The target was the bacterial ribosomal RNA large subunit methyltransferase H, with the sequence: MKIKIISVGKAKNKHIIHMSNDYKNRIKHYTKLEEVVLKSGTNQFENEKILAHLKNDTGLVFALSEDGLSFGSNDFAKMISRVTDQISFIIGGPEGIGSEVKENCNQVIALSSMTFTHEMAQLFLLEQIYRAFTILQNKKYHK

The starting design was a 63-residue minibinder: DEEKESIIKFLKELLKKMEKKGILTEEEQEEFRKRLSDPNVTEDELHEIMHEFREKAQEHANQ

The predicted pose of the binder on its target:
């Protein structure tokens, strides 16, 4: 299994970077984690770069948007457990992702729409991925 | 150590932001403050708190 996170722009808040790196390291104990950081720009430019990247993506693609389906931690873990190859998550820039990007994704999901910046959206995604693996590990051991 | 203190500082700042947005009840705010101020808090507990923060934010957004 491989998880890919495609995001627009780099995080700048030192505490968010530190916490995000901690979750990334924890996730890497369970699965391969690839990050793609796309250059920020106009919303059109960002969406075009995302679409170009998706043309070569072989996995299931989930876009993060406030108008997507919401998943609790157990349901999110169940969704991840059904995938054997690759899951790709897309986090747009501050203006979000356009409908053309969403139409080229397998699903649009909402993870914590109360994010304060796109960096917080990435951090919350990382926490939810980490939590999913801890849930799956606990079920494997039947404890 | 330095990593644990960095996590605590971040979670205290995030708690304040969640309080300002009305995401938490007064009781929840006080319980999180107690957990974050515990001198024996572990990194595992800090990650539990982060998980609970994410869940609270999600519940609020779904209302």
């Amino acid at each position: 299994m491989k998880i890919k996170i495609i995001s627009v722009g780099k995080a700048k808040n030192k505490h968010i970077i530190h916490m995000s790196n901690d979750y990334k390291n924890r996730i890497k104990h369970y699965t391969k984690l690839e990050e793609v950081v796309l250059k920020s720009g106009t919303n059109q430019f960002e969406n075009e770069k995302i679409l170009a990247h998706l043309k070569n993506d072989t996995g299931l693609v989930f876009a993060l948007s406030e108008d997507g389906l919401s998943f609790g931690s157990n349901d999110f873990a169940k969704m991840i457990s059904r995938v054997t190859d690759q899951i790709s998550f897309i986090i747009g820039g501050p203006e979000g992702i356009g409908s053309e990007v969403k139409e080229n994704c397998n699903q649009v999901i909402a993870l914590s729409s109360m994010t304060f910046t796109h960096e917080m959206a990435q951090l919350f995604l990382l926490e939810q991925i980490y939590r999913a693996f801890t849930i799956l590990q606990n079920k494997k051991y039947h404890k | 150590d330095e990593e644990k203190e960095s996590i605590i500082k971040f979670l205290k700042e995030l708690l304040k932001k969640m309080e300002k947005k009305g995401i938490l009840t007064e009781e929840e705010q006080e319980e999180f403050r107690k957990r974050l101020s515990d001198p024996n808090v572990t990194e595992d507990e800090l990650h539990e708190i982060m998980h609970e923060f994410r869940e609270k934010a999600q519940e609020h957004a779904n209302q």

The site was largely helical. Met19, Tyr23, Met120, Leu123 and Phe124 of the target formed a nonpolar patch, accompanied by the charged Asp22, Arg26, Glu127 and Arg131 and by loops bearing Ser70, Ser112 and Phe116. The binder met this surface mainly with its first and third helices.

All structures and effects on binding described here were computed, and none was measured. Each trial introduced substitutions into the template, the best design so far, and was compared with it.

Trial 1 combined E43V, R54H and E55T in the third helix and ranked far lower than the template. Val43 gave up a salt bridge to the target's Arg26. Arg54 had formed a salt bridge with target Glu127 and hydrogen bonds with Ser73 and Gln128, whereas the shorter histidine hydrogen-bonded only to Glu127. Position 55 made little contact in either form, so the lost charge pairs were the likelier cause.

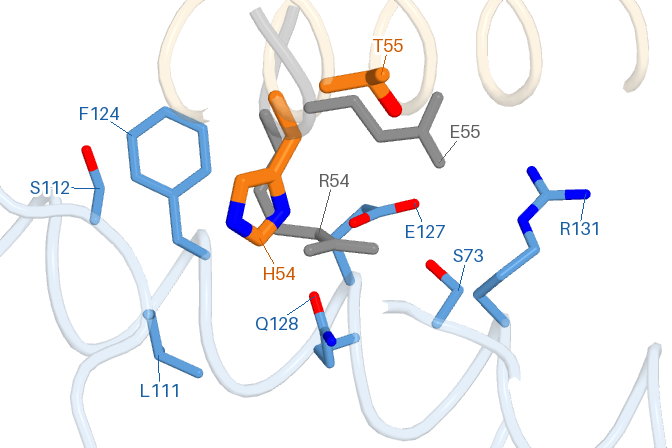
R54H and E55T near target Ser73, Glu127 and Gln128, with old side chains in gray, new ones in orange and target residues in blue. Dashes in these pictures mark polar contacts in a single prediction; the discussion ignores those that don't recur across predictions.

In trial 2, K9H, E48Q and M50L were together predicted to be damaging. Position 9 remained marginal, and Leu50 covered the same nonpolar target residues as methionine had. The clearest change was at position 48, where neutral glutamine could not maintain the salt bridge to the target's Arg131.

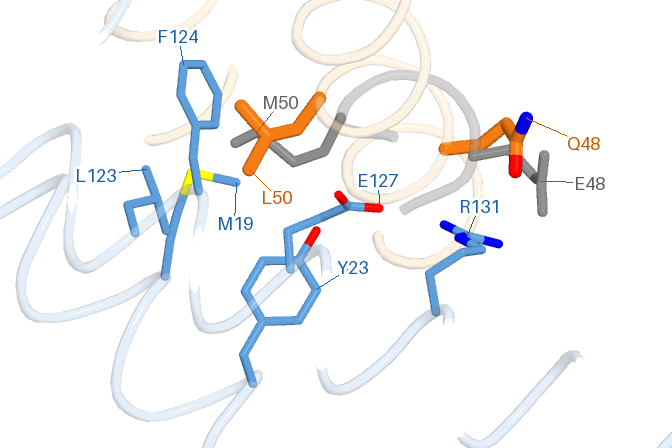
M50L and E48Q with target Met19, Tyr23, Leu123, Phe124 and Arg131.

Trial 3 paired H47F with E48D and ranked worse. Phenylalanine exchanged the histidine's hydrogen bonds to target Asp22 and Arg26 for packing that extended to Met19, and the binder's Arg54 lost its bond to Gln128. Asp48 still paired with target Arg131, so keeping that salt bridge did not suffice to preserve the ranking.

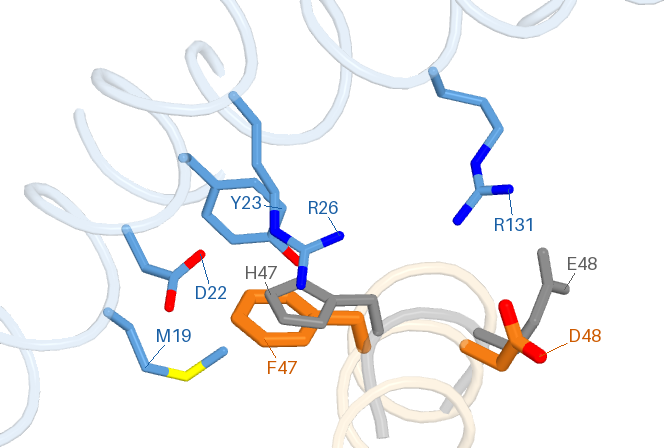
H47F and E48D with target Met19, Asp22, Tyr23, Arg26 and Arg131.

I7L and E43L, in trial 4, ranked far worse. Leu7, in the first helix, lay against the target's Met19 as isoleucine had, while Leu43 lost the salt bridge to Arg26 and found no other partner. The missing charge offered one explanation, although the altered branching at position 7 could also have mattered.

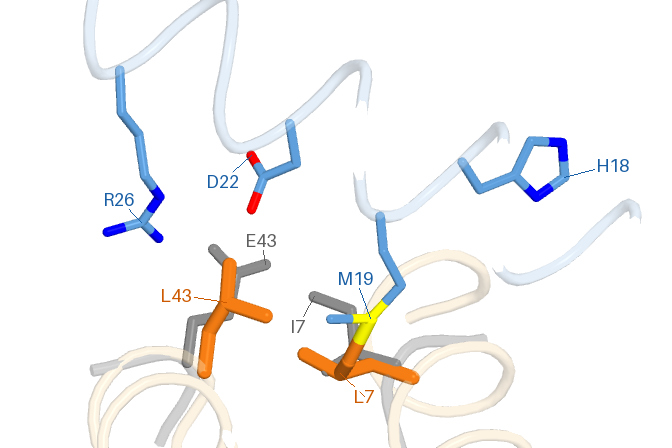
I7L and E43L with target His18, Met19, Asp22 and Arg26.

Trial 5 introduced K9S, H47F and A61M, which were predicted to be tolerated, with little net change. Ser9 stayed peripheral, and Phe47 again replaced hydrogen bonds with packing. Near the end of the third helix, Met61 reached target Ala110, Leu111 and Ser112, where alanine had touched Ser113. The added packing may have balanced the polar losses.

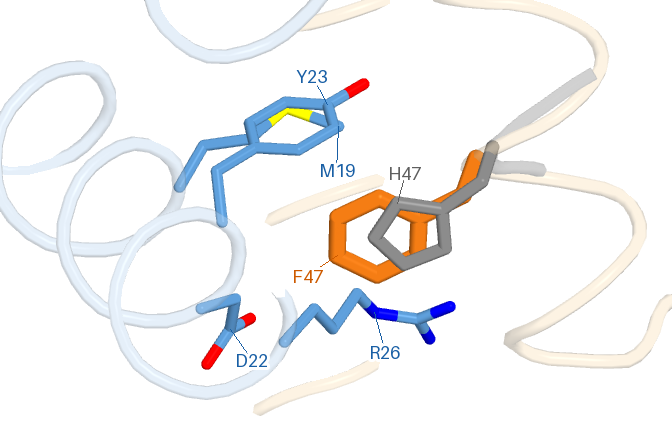
H47F with target Met19, Asp22, Tyr23 and Arg26.

Trial 6 combined E5R with H47F and A61M and ranked level with the template. Position 5 had no lasting target contact with either charge. Phe47 packed as before and Met61 spread over the target's loops at Ser70 and Ser112, but the binder's Arg54 and Asn62 lost their hydrogen bonds to Gln128 and Ser70, respectively.

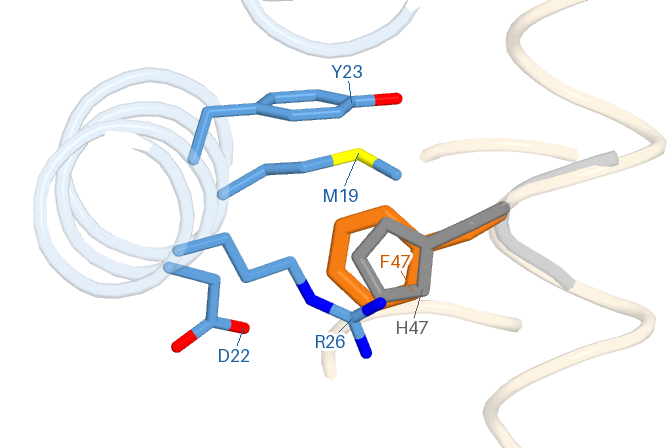
H47F beside target Tyr23 and Arg26, with Met19 and Asp22.

In trial 7, S6A, I7L and K21R, all in the first helix, were predicted to be severely damaging. Ala6 only grazed the target, Leu7 retained Met19, and Arg21 left target Phe116 to hydrogen-bond with Thr115. The binder's Gln58 also lost its bond to Ser70. These modest changes did not readily explain so large a decline, but I7L had now appeared in another very poor variant.

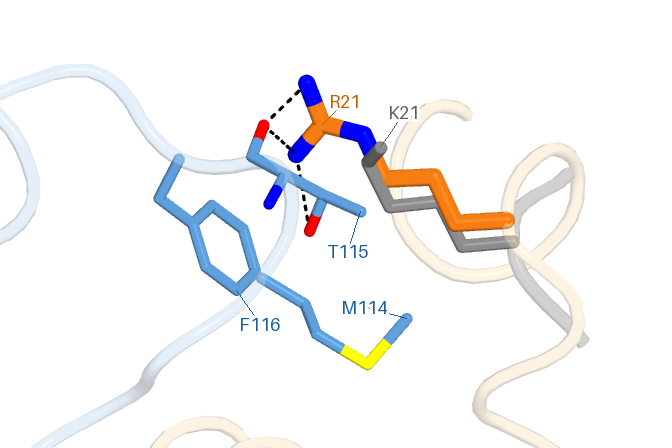
K21R with target Met114, Thr115 and Phe116.

Trial 8, comprising L14S, E43D and N62Q, ranked far lower. No reliable binding arrangement emerged, so the new contacts could not be described. In the template, Leu14 had rested on target Phe116 and Met120, a surface poorly suited to a small polar serine. The other substitutions changed the reach of side chains that had bonded to target Arg26 and Ser70, and may have contributed.

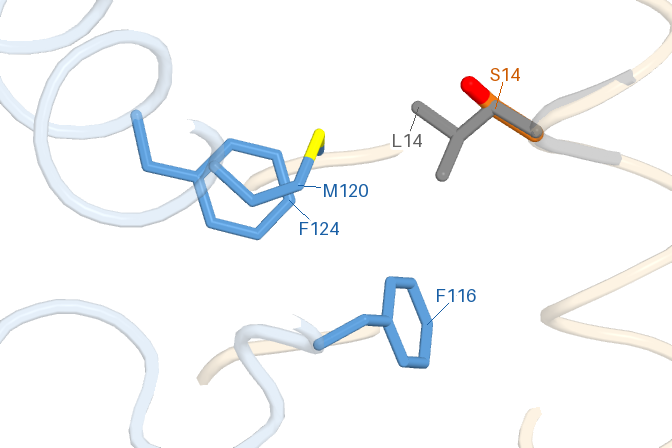
L14S, with the variant laid onto the earlier design's pose, near target Phe116, Met120 and Phe124.

E3K and I7A were tested in trial 9 and left the ranking essentially unchanged. Lys3 lost the glutamate's contact with target His18, while Ala7 still touched Met19. Position 7 therefore did not seem to need a large side chain, and any difficulty with leucine was more plausibly one of shape.

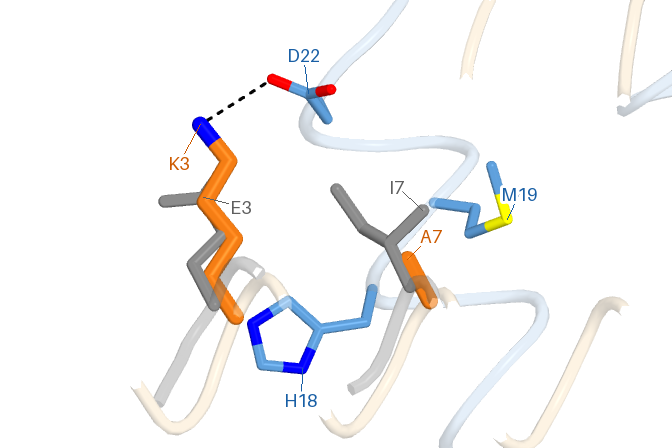
I7A and E3K with target His18, Met19 and Asp22.

Trial 10 brought together K17E, Q58N and N62I and ranked lower. Glu17 lost a faint contact with target Phe116. The shorter Asn58 no longer hydrogen-bonded to Ser70 or the backbone of Phe71, and Ile62 could not replace the asparagine's bond to Ser70. The end of the third helix thus lost its polar attachments to this target loop, a possible cause of the decline.

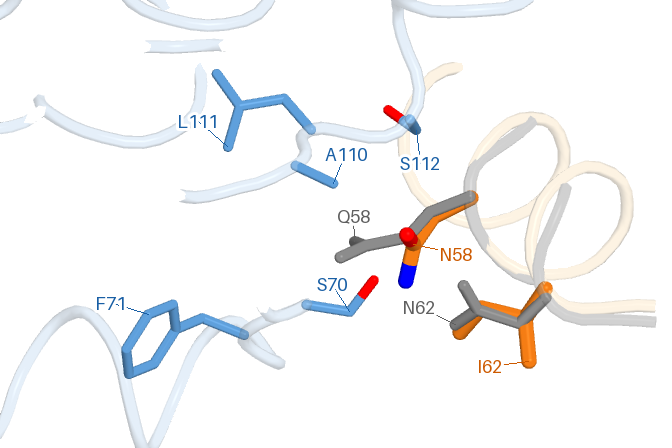
Q58N and N62I with target Ser70, Phe71 and Ser112.

In trial 11, S6E, I23M and H47Y were predicted to be tolerated without clear benefit. Glu6 gained a hydrogen bond to target His15, and Met23, in a binder loop, contacted Phe116 in place of Met114. Tyr47 combined aromatic packing with a hydrogen bond to target Asp22, though the bond to Arg26 was lost.

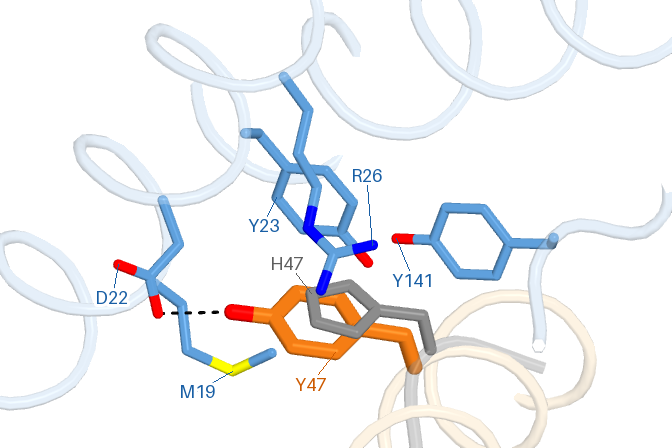
H47Y with target Met19, Asp22, Tyr23 and Arg26.

Trial 12 made the substitutions F10Q, A61K and N62D and ranked far worse. Phe10 had lain against target His15, Ile16, Met19, Met120 and Leu123, of which glutamine retained only Met120. Lys61 still touched target Ser113, but Asp62 lost Ser70, and the binder shifted position. A polar amide may have been ill suited to the largely nonpolar surroundings of position 10.

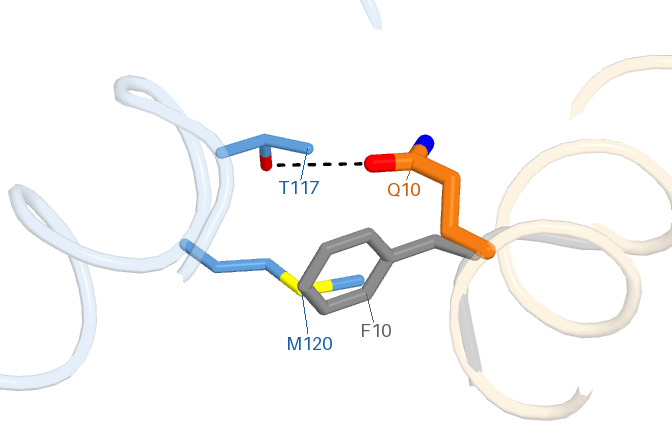
F10Q, with the old binder laid onto the new pose, near target Thr117 and Met120.

For trial 13, E3S accompanied H47F and A61M, and the design ranked neither higher nor lower to any clear degree. Ser3 hydrogen-bonded to target His18, Phe47 packed as before, and residue 61 added a backbone hydrogen bond to Ser113. As in trial 6, the binder's Arg54 and Asn62 each lost a hydrogen bond, perhaps cancelling the gains.

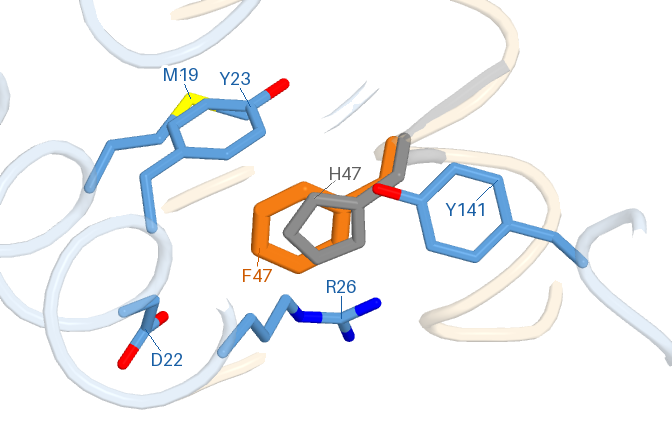
H47F among target Met19, Asp22, Tyr23, Arg26 and Tyr141.

Trial 14 combined I7L, K21Y and E48Y, which were predicted to be very damaging. Tyr48 forfeited the salt bridge to target Arg131, and Tyr21 contacted Met114 rather than Phe116, which the binder's Leu14 also left. Leu7 again kept Met19. Every variant containing I7L had fallen sharply, which cast suspicion on it, although its contacts revealed no reason.

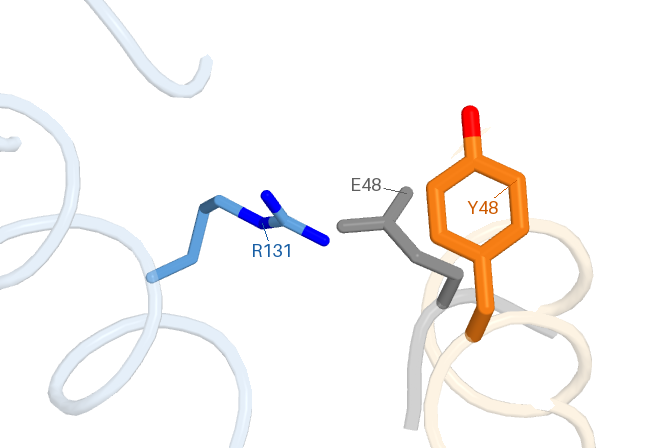
E48Y with target Arg131.

In trial 15, E3Y and E48Y ranked worse. Tyr3 gained hydrogen bonds to target Asp22 and the backbone of His18, but Tyr48 scarcely reached Arg131, and the binder's Asn62 lost Ser70. The new bonds in the first helix apparently did not compensate for the losses in the third.

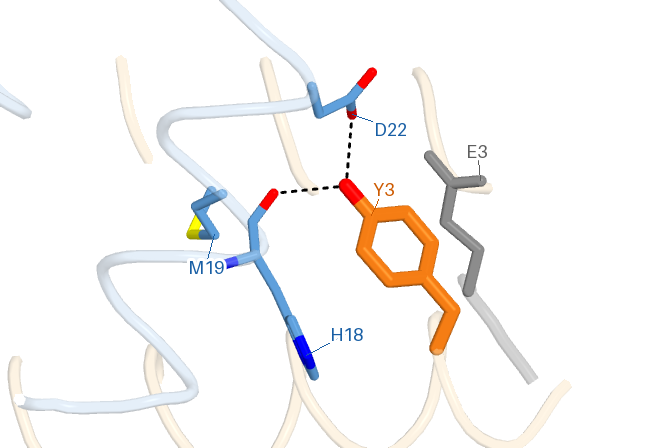
E3Y with target His18, Met19 and Asp22.

Trial 16 joined E3Y to K17M and Q58L and ranked about equal to the template. Tyr3 again bonded to target Asp22, Met17 settled against Thr115 and Phe116, and Leu58 traded its hydrogen bonds for packing on Leu111 and Ser112. The binder's His51 and Arg54 lost bonds to Glu127 and Ser73, respectively. Polar attachment at position 58 thus seemed dispensable when packing increased.

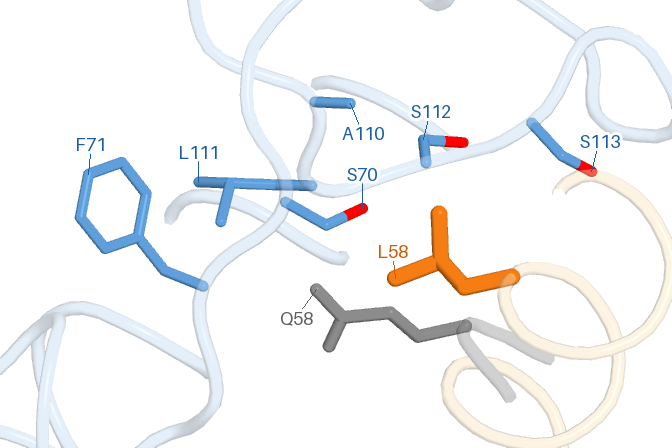
Q58L with target Ser70, Phe71, Leu111 and Ser112.

K21M, H47I and A61T made up trial 17 and were predicted to be damaging. Met21 and Thr61 had no stable target contacts, while Ile47 left target Asp22 and Arg26 and reached Met19, Leu123 and Glu127. The binder shifted, bringing its Asp1 to target Lys14 but drawing Glu3 and Ile7 away from His18 and Met19. A branched aliphatic side chain may have fitted position 47 less well than a flat ring.

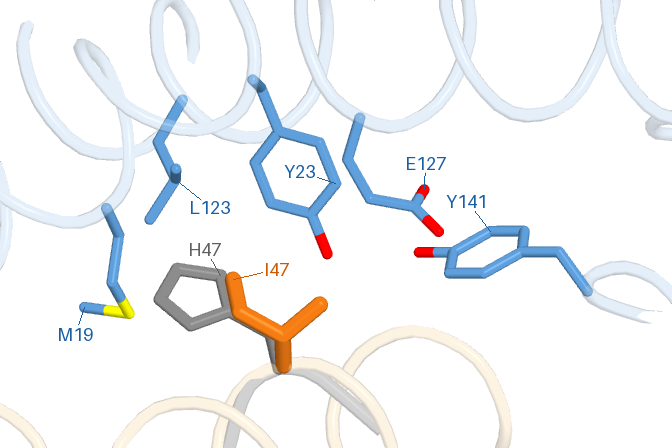
H47I, with the old binder laid onto the new pose, near target Met19, Tyr23, Leu123 and Glu127.

Trial 18 combined S6M, H47F and A57V and ranked higher, becoming the new template. Met6 packed against target His18, which serine had only brushed. Val57 made firm contact with target Ser112, Phe116 and Phe124, where alanine had been marginal. Phe47 made its familiar contacts, again with loss of the bond from Arg54 to target Gln128. Since H47F had accompanied no gain before, the added packing at positions 6 and 57 was the likelier source, though neither was tested alone.

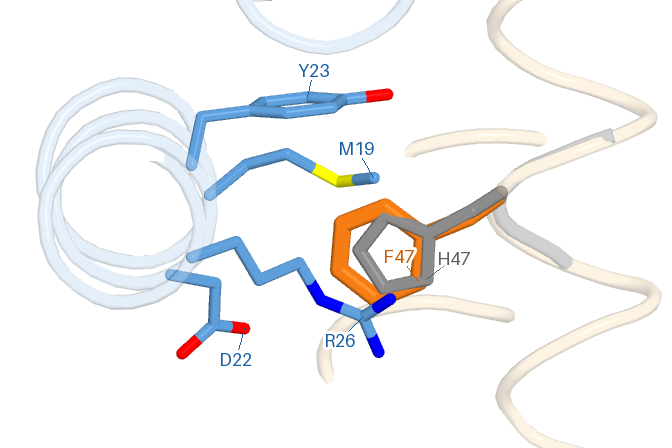
H47F against target Met19, Asp22, Tyr23 and Arg26.

Trial 19 added F10A and D44E to this template. The pair was predicted to be advantageous and was carried forward. Glu44 lost the aspartate's slight contact with target Arg26. Ala10 relinquished Met120 and Leu123 but retained His15, Ile16 and Met19, while the binder's Met6, Lys9 and Leu11 gained contacts with target Lys14, His15 and Met19, respectively. Removing the ring may have let the first helix settle closer. Unlike the glutamine of trial 12, alanine kept the position nonpolar.

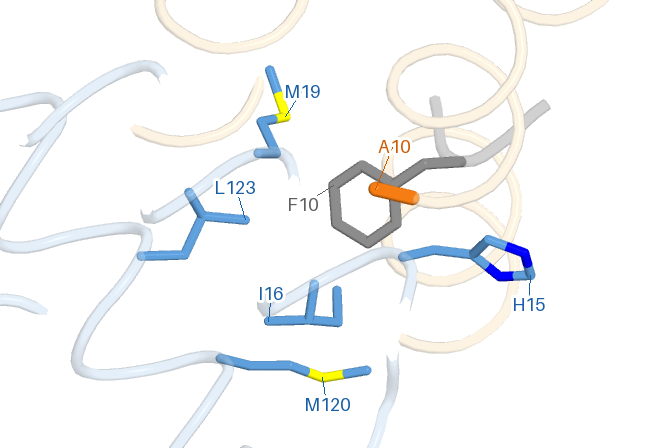
F10A with target His15, Ile16, Met19, Met120 and Leu123.

The design from trial 19 was the best overall. It carried S6M, F10A, D44E, H47F and A57V, ranked far better than the start, and had a confidently predicted interface. Its sequence was: DEEKEMIIKALKELLKKMEKKGILTEEEQEEFRKRLSDPNVTEEELFEIMHEFREKVQEHANQ

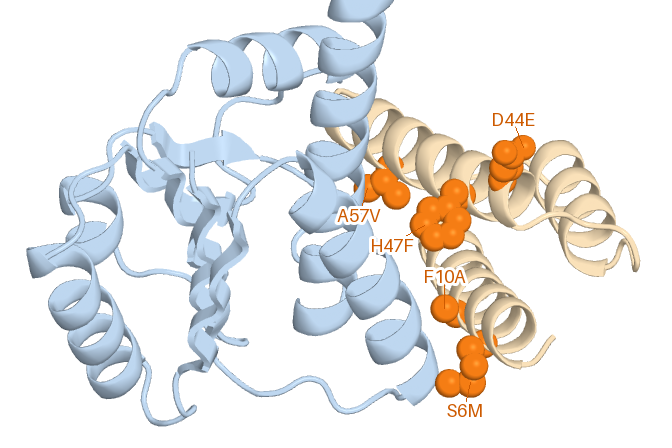
The final complex, with the target in pale blue, the binder in pale orange and side chains that differ from the start as orange spheres.

The predictions favored a binder with closely fitted nonpolar side chains along both contacting helices. In the first, Met6, a small Ala10 and Leu11 covered the target from Lys14 to Met19, and Leu14 lay on Met120 and Phe124. In the third, Phe47 and Met50 met target Tyr23, and Val57 reached Phe116 and Phe124. Histidine and tyrosine were also acceptable at position 47. Around this packing, the favored designs retained complementary polar groups: Glu48 for the target's Arg131, Arg54 for Glu127, and His51 for both.

The predictions argued against polar side chains at binder positions 10 and 14, leucine at position 7, and replacement of Glu48 or Arg54. Every variant lacking Glu43 also ranked far lower, although in the final model this residue had lost its salt bridge and lay near the like-charged target Asp22, leaving its role uncertain. Positions 3 and 5 appeared permissive, and extra bulk at position 61 brought no evident gain. Because substitutions were always made in groups, these preferences remained inferences about individual positions.